# A two-helix minibinder against Rothia shikimate kinase

The starting design is an 88-residue minibinder with two helices and no reliably predicted position on its target, shikimate kinase from Rothia. All structures and outcomes here come from computation, with no laboratory measurement behind them.

Target: MSKAARGQQSDTIPTPAIFAHPRIVAEQASRKNEDLERAPVSEQQHESASFAAITARMARAAHLRHSVASLESEREGVSKEKSEENTLRIHPQQVRELQEEFAERARPVVLIGPMAAGKTYIGTHFARFYGYEFLDADQLIVERYGEVSEIFEIFGEAYFRELERKTIEEVLTSPTYRNTVFSLGGGAPMTDAVADLLRDECVVYILVDVDTVEPRITGNKTRPLLEPNPVERWSEIFEHRQHRYEELAQHTLDARGEKNISVMTAEIQNFVLAFRKEHSHD

Starting design: GDDDEEFEEEMEIMRRLYERRLRQYQRQLAMLAEYIEIVQEQIEEDGYNPEDLDMLRQLEDIYELVARRLIRLQRNWRQYVRAARLFN

Here is the predicted structure of the unmutated complex.
Amino acid sequence: MSKAARGQQSDTIPTPAIFAHPRIVAEQASRKNEDLERAPVSEQQHESASFAAITARMARAAHLRHSVASLESEREGVSKEKSEENTLRIHPQQVRELQEEFAERARPVVLIGPMAAGKTYIGTHFARFYGYEFLDADQLIVERYGEVSEIFEIFGEAYFRELERKTIEEVLTSPTYRNTVFSLGGGAPMTDAVADLLRDECVVYILVDVDTVEPRITGNKTRPLLEPNPVERWSEIFEHRQHRYEELAQHTLDARGEKNISVMTAEIQNFVLAFRKEHSHD
Amino acid sequence: GDDDEEFEEEMEIMRRLYERRLRQYQRQLAMLAEYIEIVQEQIEEDGYNPEDLDMLRQLEDIYELVARRLIRLQRNWRQYVRAARLFN
């Protein structure tokens, strides 16, 4: 097996600049924490660095289209002379067919559960085997707005929870994110507005217990919320949150102990197909 | 051990699926880029035409959708490999 597979693939597709804007969050950090009350709810103020770059690119494209339109009379003779002899042309029907080919109809499959439950491992494996895209809410927030610790220090937890809510709402409602497996941070379902968004969605709860997670949290120091006593702290957080996971679950995947990943992902897929059949008119 | 062999076989299956999907997205983006160039030339030749301008917008939207899928696919693969090592 070759480790070089990633290196050959990076040269063919430009990475959108949308993932390079943590500084938008930092520049706004000099403001006092008054945005939510004074600012209207708008895409501009809640837009991640990713969506700001997409919006700017689309605005530039729209400007080009308007500029070309205003020059129509100057080009009329030239375009008629050349358009039919040797030029390939694209017609609206072809673009409509492409839109239907790329159309995503399936709403996200949402994974919830406590820290260290295996949502990323299970979710990524499920996505790969059954043809979904995997999306992590915490990772998306970090890419759009910067590190959680910096957000908390500069803006406070309430602001982070509002960014989290807005990000989740966008993923759940935007056609851009259809056909995804969408993993939420362990605390996100505790926010009432997030719970309201999830009530009718295809939600899978990854059930684990302290015995299952102990090896994952005691030998790994990357989880500062759990210090200094990871097992005791995890259990305390889980006990507080468990009722919300159970409330929102449309399906509970029992991942306690050691379970076969192929069996677990097949169980999720069987549930998703049944869920979508019952909600096919949505 | 024996579990290591099963793990490596699952990783290889997942790698092949990843590489197949990656190449699919790369081909889709190349085709969409070509369509965008053709429509841009149509706009320059035809001048104002609402349908051509709408086509350009629609093609760029599809391009961005597939580009996001590719970036997420690559990111998810790296996360999968990392997570698989933690569970095995």

Each variant is built from and compared with the reference, the best design so far.

## Isoleucine 13 to glutamate

Predicted affinity rises sharply with this first-helix swap, and the variant becomes the reference. The binder now takes a defined position, although its Glu13 only grazes target Phe129. That contact hardly explains the gain; replacing a hydrophobic side chain with a charged one may discourage competing arrangements.

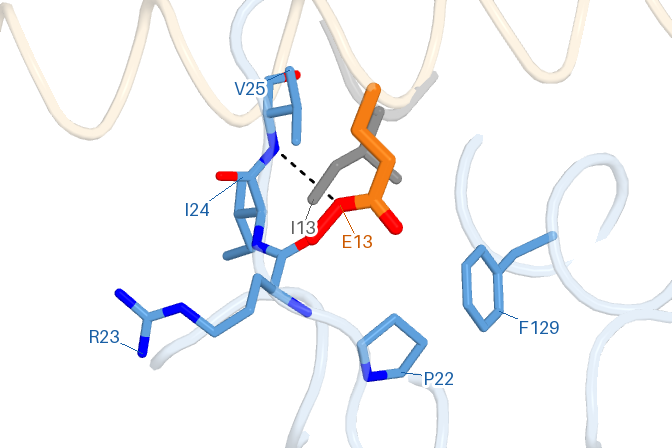
Isoleucine 13 (gray, old binder overlaid on the new pose) to glutamate (orange), with target Arg23, Ile24 and Phe129 in blue. These views use one predicted model apiece and draw its polar contacts as dashes; the text goes by what most predictions agree on, which may be fewer bonds.

## Glutamate 51 to aspartate, glutamate 64 to valine, arginine 68 to aspartate

These second-helix swaps bring a predicted loss and are dropped. The shorter Asp51 retains little of the packing on target Pro92, Val64 loses a faint contact with target Met58, and position 68, previously free, brushes target Phe51 and Thr176. The binder also moves, separating its Tyr63 from target Arg65 and breaking its Tyr80 hydrogen bond to target His125, which may account for the loss.

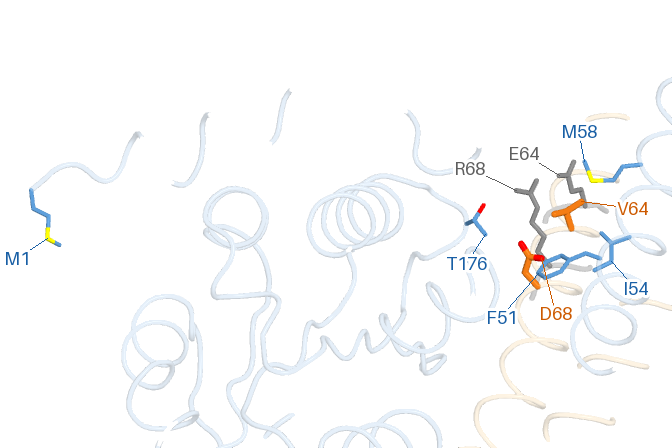
Glutamate 64 to valine and arginine 68 to aspartate, with target Phe51, Met58 and Thr176.

## Arginine 16 to valine, arginine 20 to phenylalanine, leucine 86 to tryptophan

The combination is predicted to be very damaging, so the reference stays. Neither the first-helix arginines nor second-helix Leu86 holds a steady target contact beforehand, yet the variant cannot be placed reliably. Added hydrophobic surface is one possible cause.

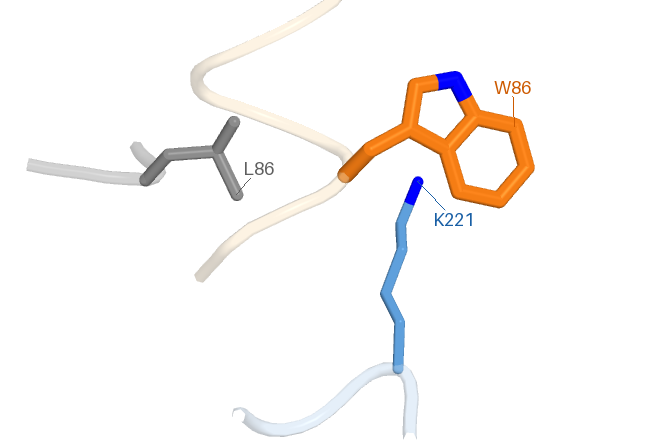
Leucine 86 to tryptophan, overlaid on the reference pose, with target Lys221.

## Glutamate 8 to aspartate, glutamate 34 to proline, arginine 69 to leucine

Predicted affinity falls steeply, and the swaps are discarded. In the reference, first-helix Glu8 and Glu34 are free of the target, while second-helix Arg69 forms a salt bridge with target Glu104 and rests against Glu133. The variant has no dependable pose. Leucine cannot pair with an acid and proline disrupts helices, so either could be responsible.

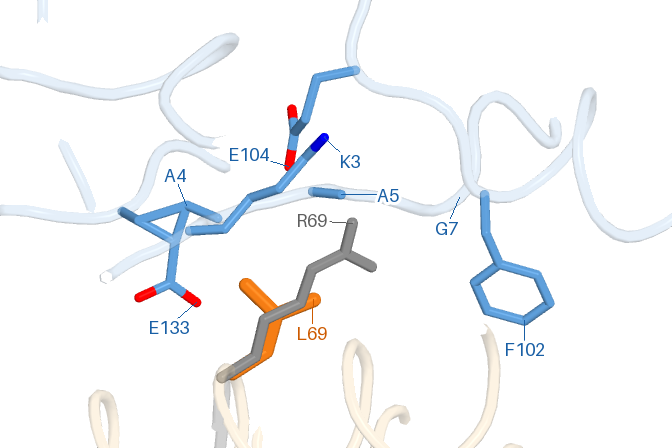
Arginine 69 to leucine, overlaid on the reference pose, with target Phe102, Glu104 and Glu133.

## Methionine 11 to isoleucine, glutamate 13 to isoleucine

This first-helix pair gives a predicted loss and is not kept. Binder Met11 has no lasting contact and Glu13 only a faint one, but the defined pose disappears. Restoring the original Ile13 is the likely cause, though the swap at 11 may contribute.

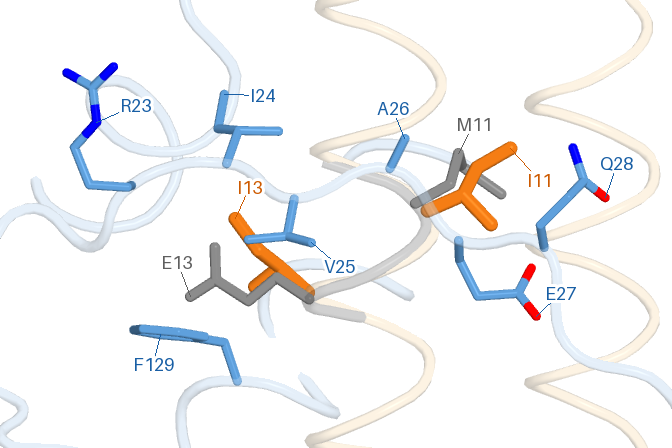
Methionine 11 and glutamate 13 to isoleucine, overlaid on the reference pose, with target Ile24, Val25 and Phe129.

## Glutamine 24 to glutamate

The swap is predicted to be tolerated, and the reference stands. Although the binder shifts, neither side chain at this first-helix site engages the target, which may be why the added charge matters little.

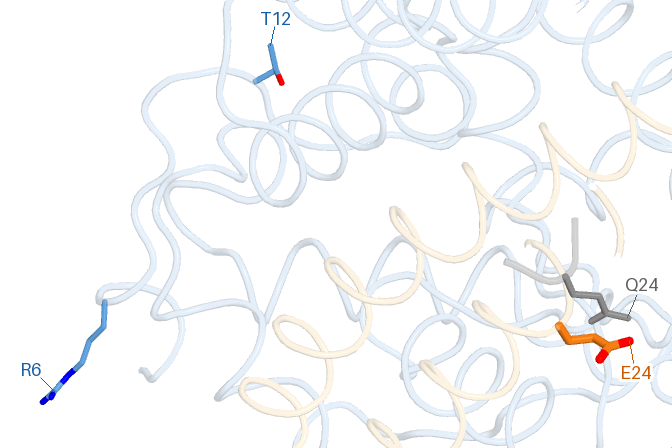
Glutamine 24 to glutamate, with target Arg6 and Thr12.

## Leucine 65 to lysine, arginine 75 to glutamine

A large predicted loss rules out these second-helix swaps. In the reference, Leu65 grazes target Phe102, and Arg75 lies against target Gln139 while pairing with Glu143. The variant finds no settled position, perhaps because neutral glutamine cannot keep the salt bridge, or because lysine brings charge to a hydrophobic patch.

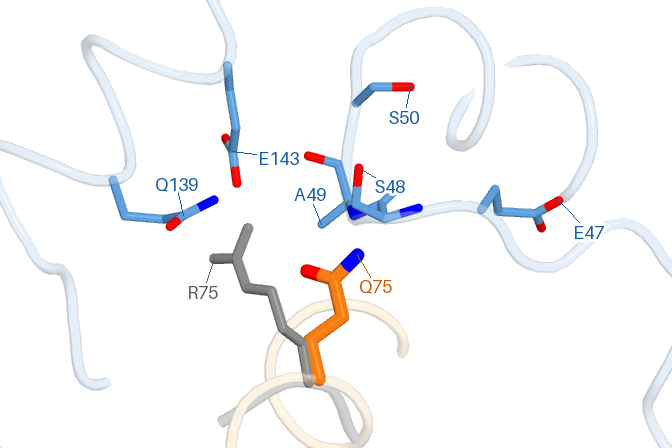
Arginine 75 to glutamine, overlaid on the reference pose, with target Gln139 and Glu143.

## Arginine 20 to alanine, phenylalanine 87 to valine

Predicted affinity falls sharply, leaving the reference in place. Binder Phe87, ending the second helix, sits against target Gly118, Tyr121 and Arg216, whereas first-helix Arg20 has no steady partner. The variant lacks a reliable pose, and this comparison cannot separate losing the ring from losing the charge.

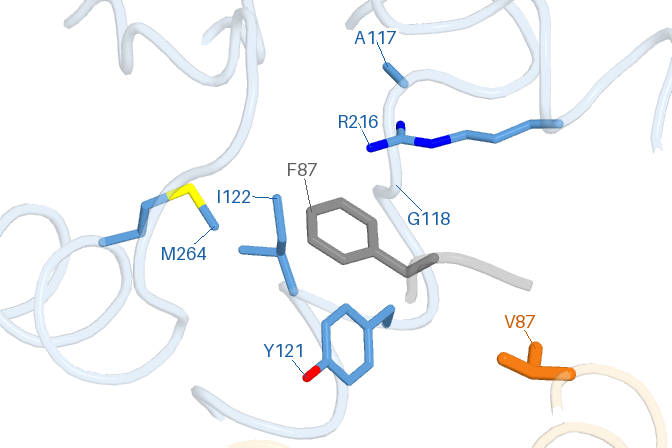
Phenylalanine 87 to valine, overlaid on the reference pose, with target Gly118, Tyr121 and Arg216.

## Isoleucine 71 to valine, tryptophan 77 to glutamine

A large predicted gain makes this variant the reference. Neither second-helix residue has a steady contact beforehand; now Gln77 hydrogen-bonds to target Arg128, whose side chain can donate to an amide oxygen. As the binder shifts, its Met14 meets target Thr124 and gains a backbone hydrogen bond to Arg128, against which binder Leu17 also settles.

These additions seem to outweigh the lost contacts of binder Tyr63 with target Arg65 and binder Asn76 with the backbone of target Phe134. Val71 stays clear of the target, but its share of the gain is unknown.

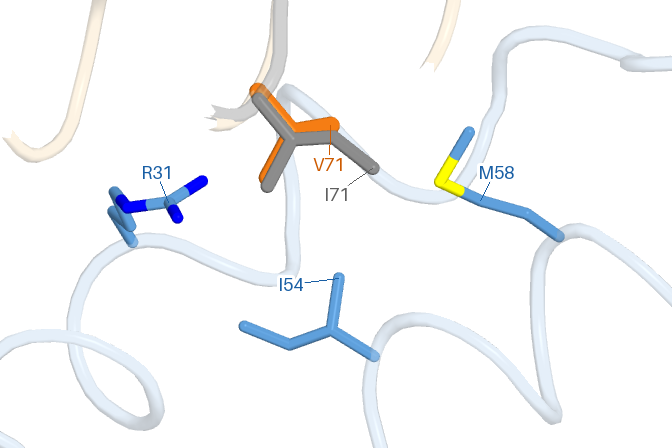
Isoleucine 71 to valine, with the old binder overlaid on the new pose and target Arg31, Ile54 and Met58.

## Glutamate 60 to methionine

Predicted affinity holds about level, and Glu60 is retained. The pose moves, but neither residue at this second-helix position makes a consistent target contact, so there is probably little to gain or lose.

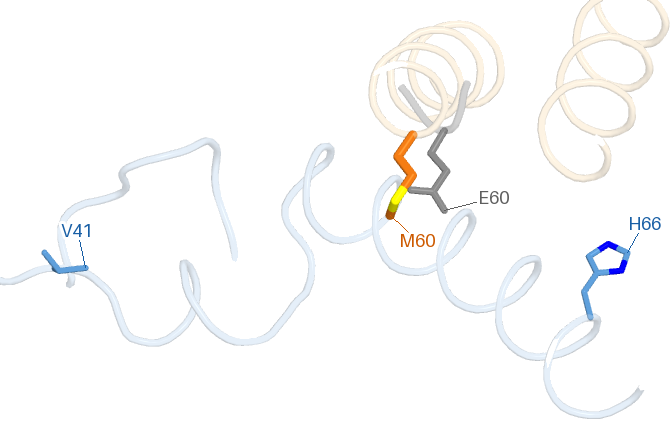
Glutamate 60 to methionine, with target Val41 and His66.

## Aspartate 4 to glutamate, arginine 69 to lysine, phenylalanine 87 to valine

Together these are predicted to be advantageous, and all are carried forward. The pose shifts, with first-helix position 4 still off the interface. Lys69 preserves arginine's salt bridge to target Glu133, but loses its packing there and its hydrogen bond to the backbone of target Thr176. Val87 keeps target Tyr121 and Arg216 while giving up Gly118 and Ile122.

These reduced contacts do not explain the gain. Valine is evidently acceptable at 87 here, which casts suspicion on the earlier removal of binder Arg20.

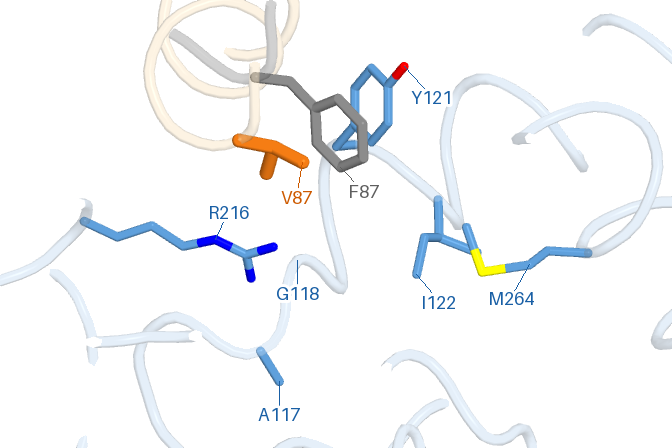
Phenylalanine 87 to valine, with target Gly118, Tyr121, Ile122 and Arg216.

## Glutamine 24 to glutamate, glutamate 34 to arginine, isoleucine 62 to leucine

The set is predicted to be tolerated, without displacing the reference. First-helix positions 24 and 34 remain unengaged as the binder shifts. On the second helix, Leu62 nestles against target Leu98, Gln99 and Phe102 as isoleucine does, suggesting that this largely hydrophobic patch accepts either shape.

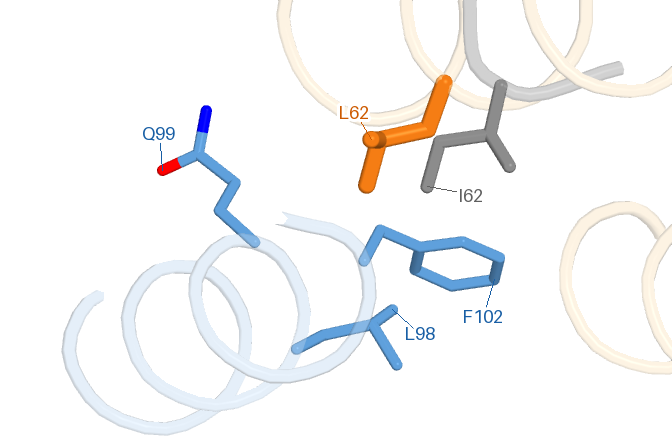
Isoleucine 62 to leucine, with target Leu98, Gln99 and Phe102.

## Leucine 22 to glutamate

This first-helix swap is predicted to be severely damaging and is rejected. Neither side chain steadily touches the target, yet the binder moves: its Glu10 loses a hydrogen bond to target His125, and its Met14 leaves target Thr124 and Arg128. A new salt bridge from binder Lys69 to target Glu104 does not compensate. Leucine may support the binder's own helix packing in a way a charged residue cannot.

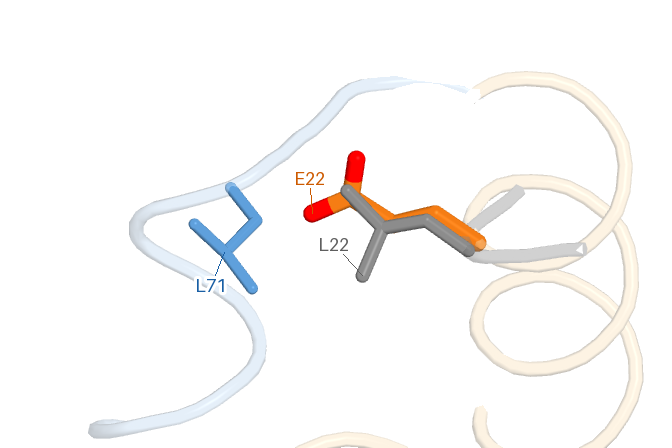
Leucine 22 to glutamate, with target Leu71.

## Glutamate 10 to lysine, glutamate 45 to glycine, glutamine 77 to tyrosine

The result is a heavy predicted loss, and the reference remains. Beforehand, first-helix Glu10 hydrogen-bonds to target Tyr121 and His125, Glu45 on the same helix pairs with target Arg89, and second-helix Gln77 bonds to target Arg128. Afterwards no pose is trustworthy. Reversing a charge, removing a side chain or adding a bulky ring could each disrupt these polar links.

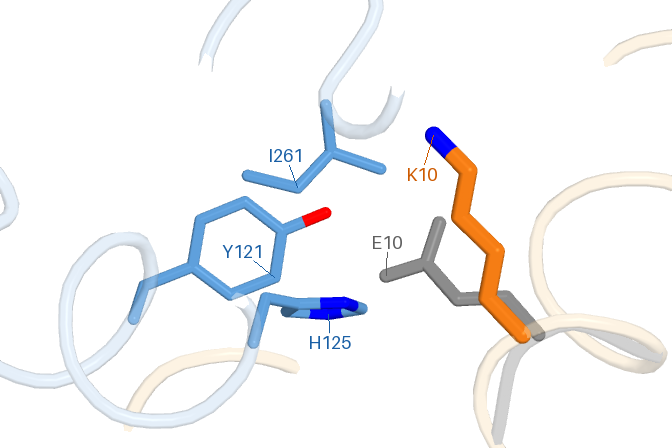
Glutamate 10 to lysine, overlaid on the reference pose, with target Tyr121, His125 and Ile261.

## Glutamate 34 to arginine

Predicted affinity is essentially unchanged, so Glu34 stays. Glutamate has no steady partner at this first-helix site, and arginine merely brushes target Leu88 in a shifted pose. The position appears too peripheral for its charge to matter.

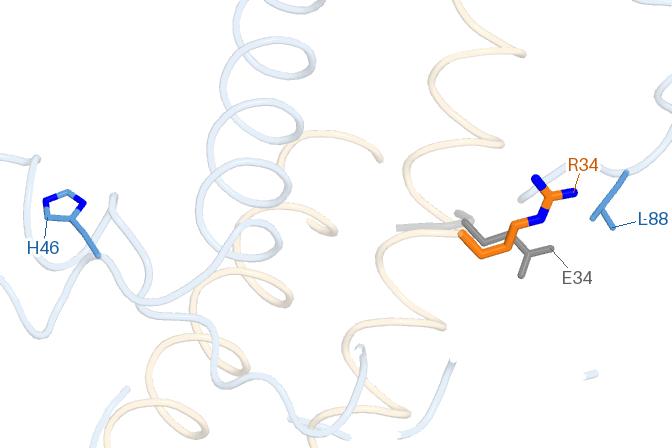
Glutamate 34 to arginine, with target His46 and Leu88.

## The final design

The best design, a large predicted gain over the start, carries Glu4, Glu13, Lys69, Val71, Gln77 and Val87, and its interface is modelled with confidence.

Final sequence: GDDEEEFEEEMEEMRRLYERRLRQYQRQLAMLAEYIEIVQEQIEEDGYNPEDLDMLRQLEDIYELVARKLVRLQRNQRQYVRAARLVN

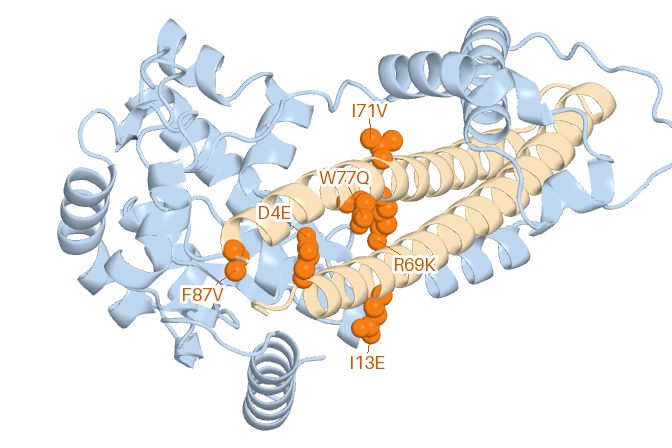
The final complex, with the target pale blue, the binder pale orange and side chains that differ from the start as orange spheres.

## What this target wants from a binder

The predictions favor hydrophobic side chains at binder positions 31, 35, 38, 39, 55, 59, 62 and 66, covering target Ile90, Val95, Leu98 and Phe102. Along the target helix from Tyr121 to Phe129, they favor packing from binder Met14, Leu17, Tyr80 and Val87, with hydrogen bonds from Glu10, Asn76 and Gln77. Complementary charges complete the modelled interface: binder acids at 45 and 46 face target Arg89, and basic residues at 69 and 72 face target Glu133 and Glu143.

The predictions argue against isoleucine at binder position 13 and glutamate at 22, though these sites make little or no target contact. Less certainly, since the swaps come in groups, they disfavor proline within a helix, replacing binder Arg20, and removing the binder's salt-bridging or hydrogen-bonding side chains.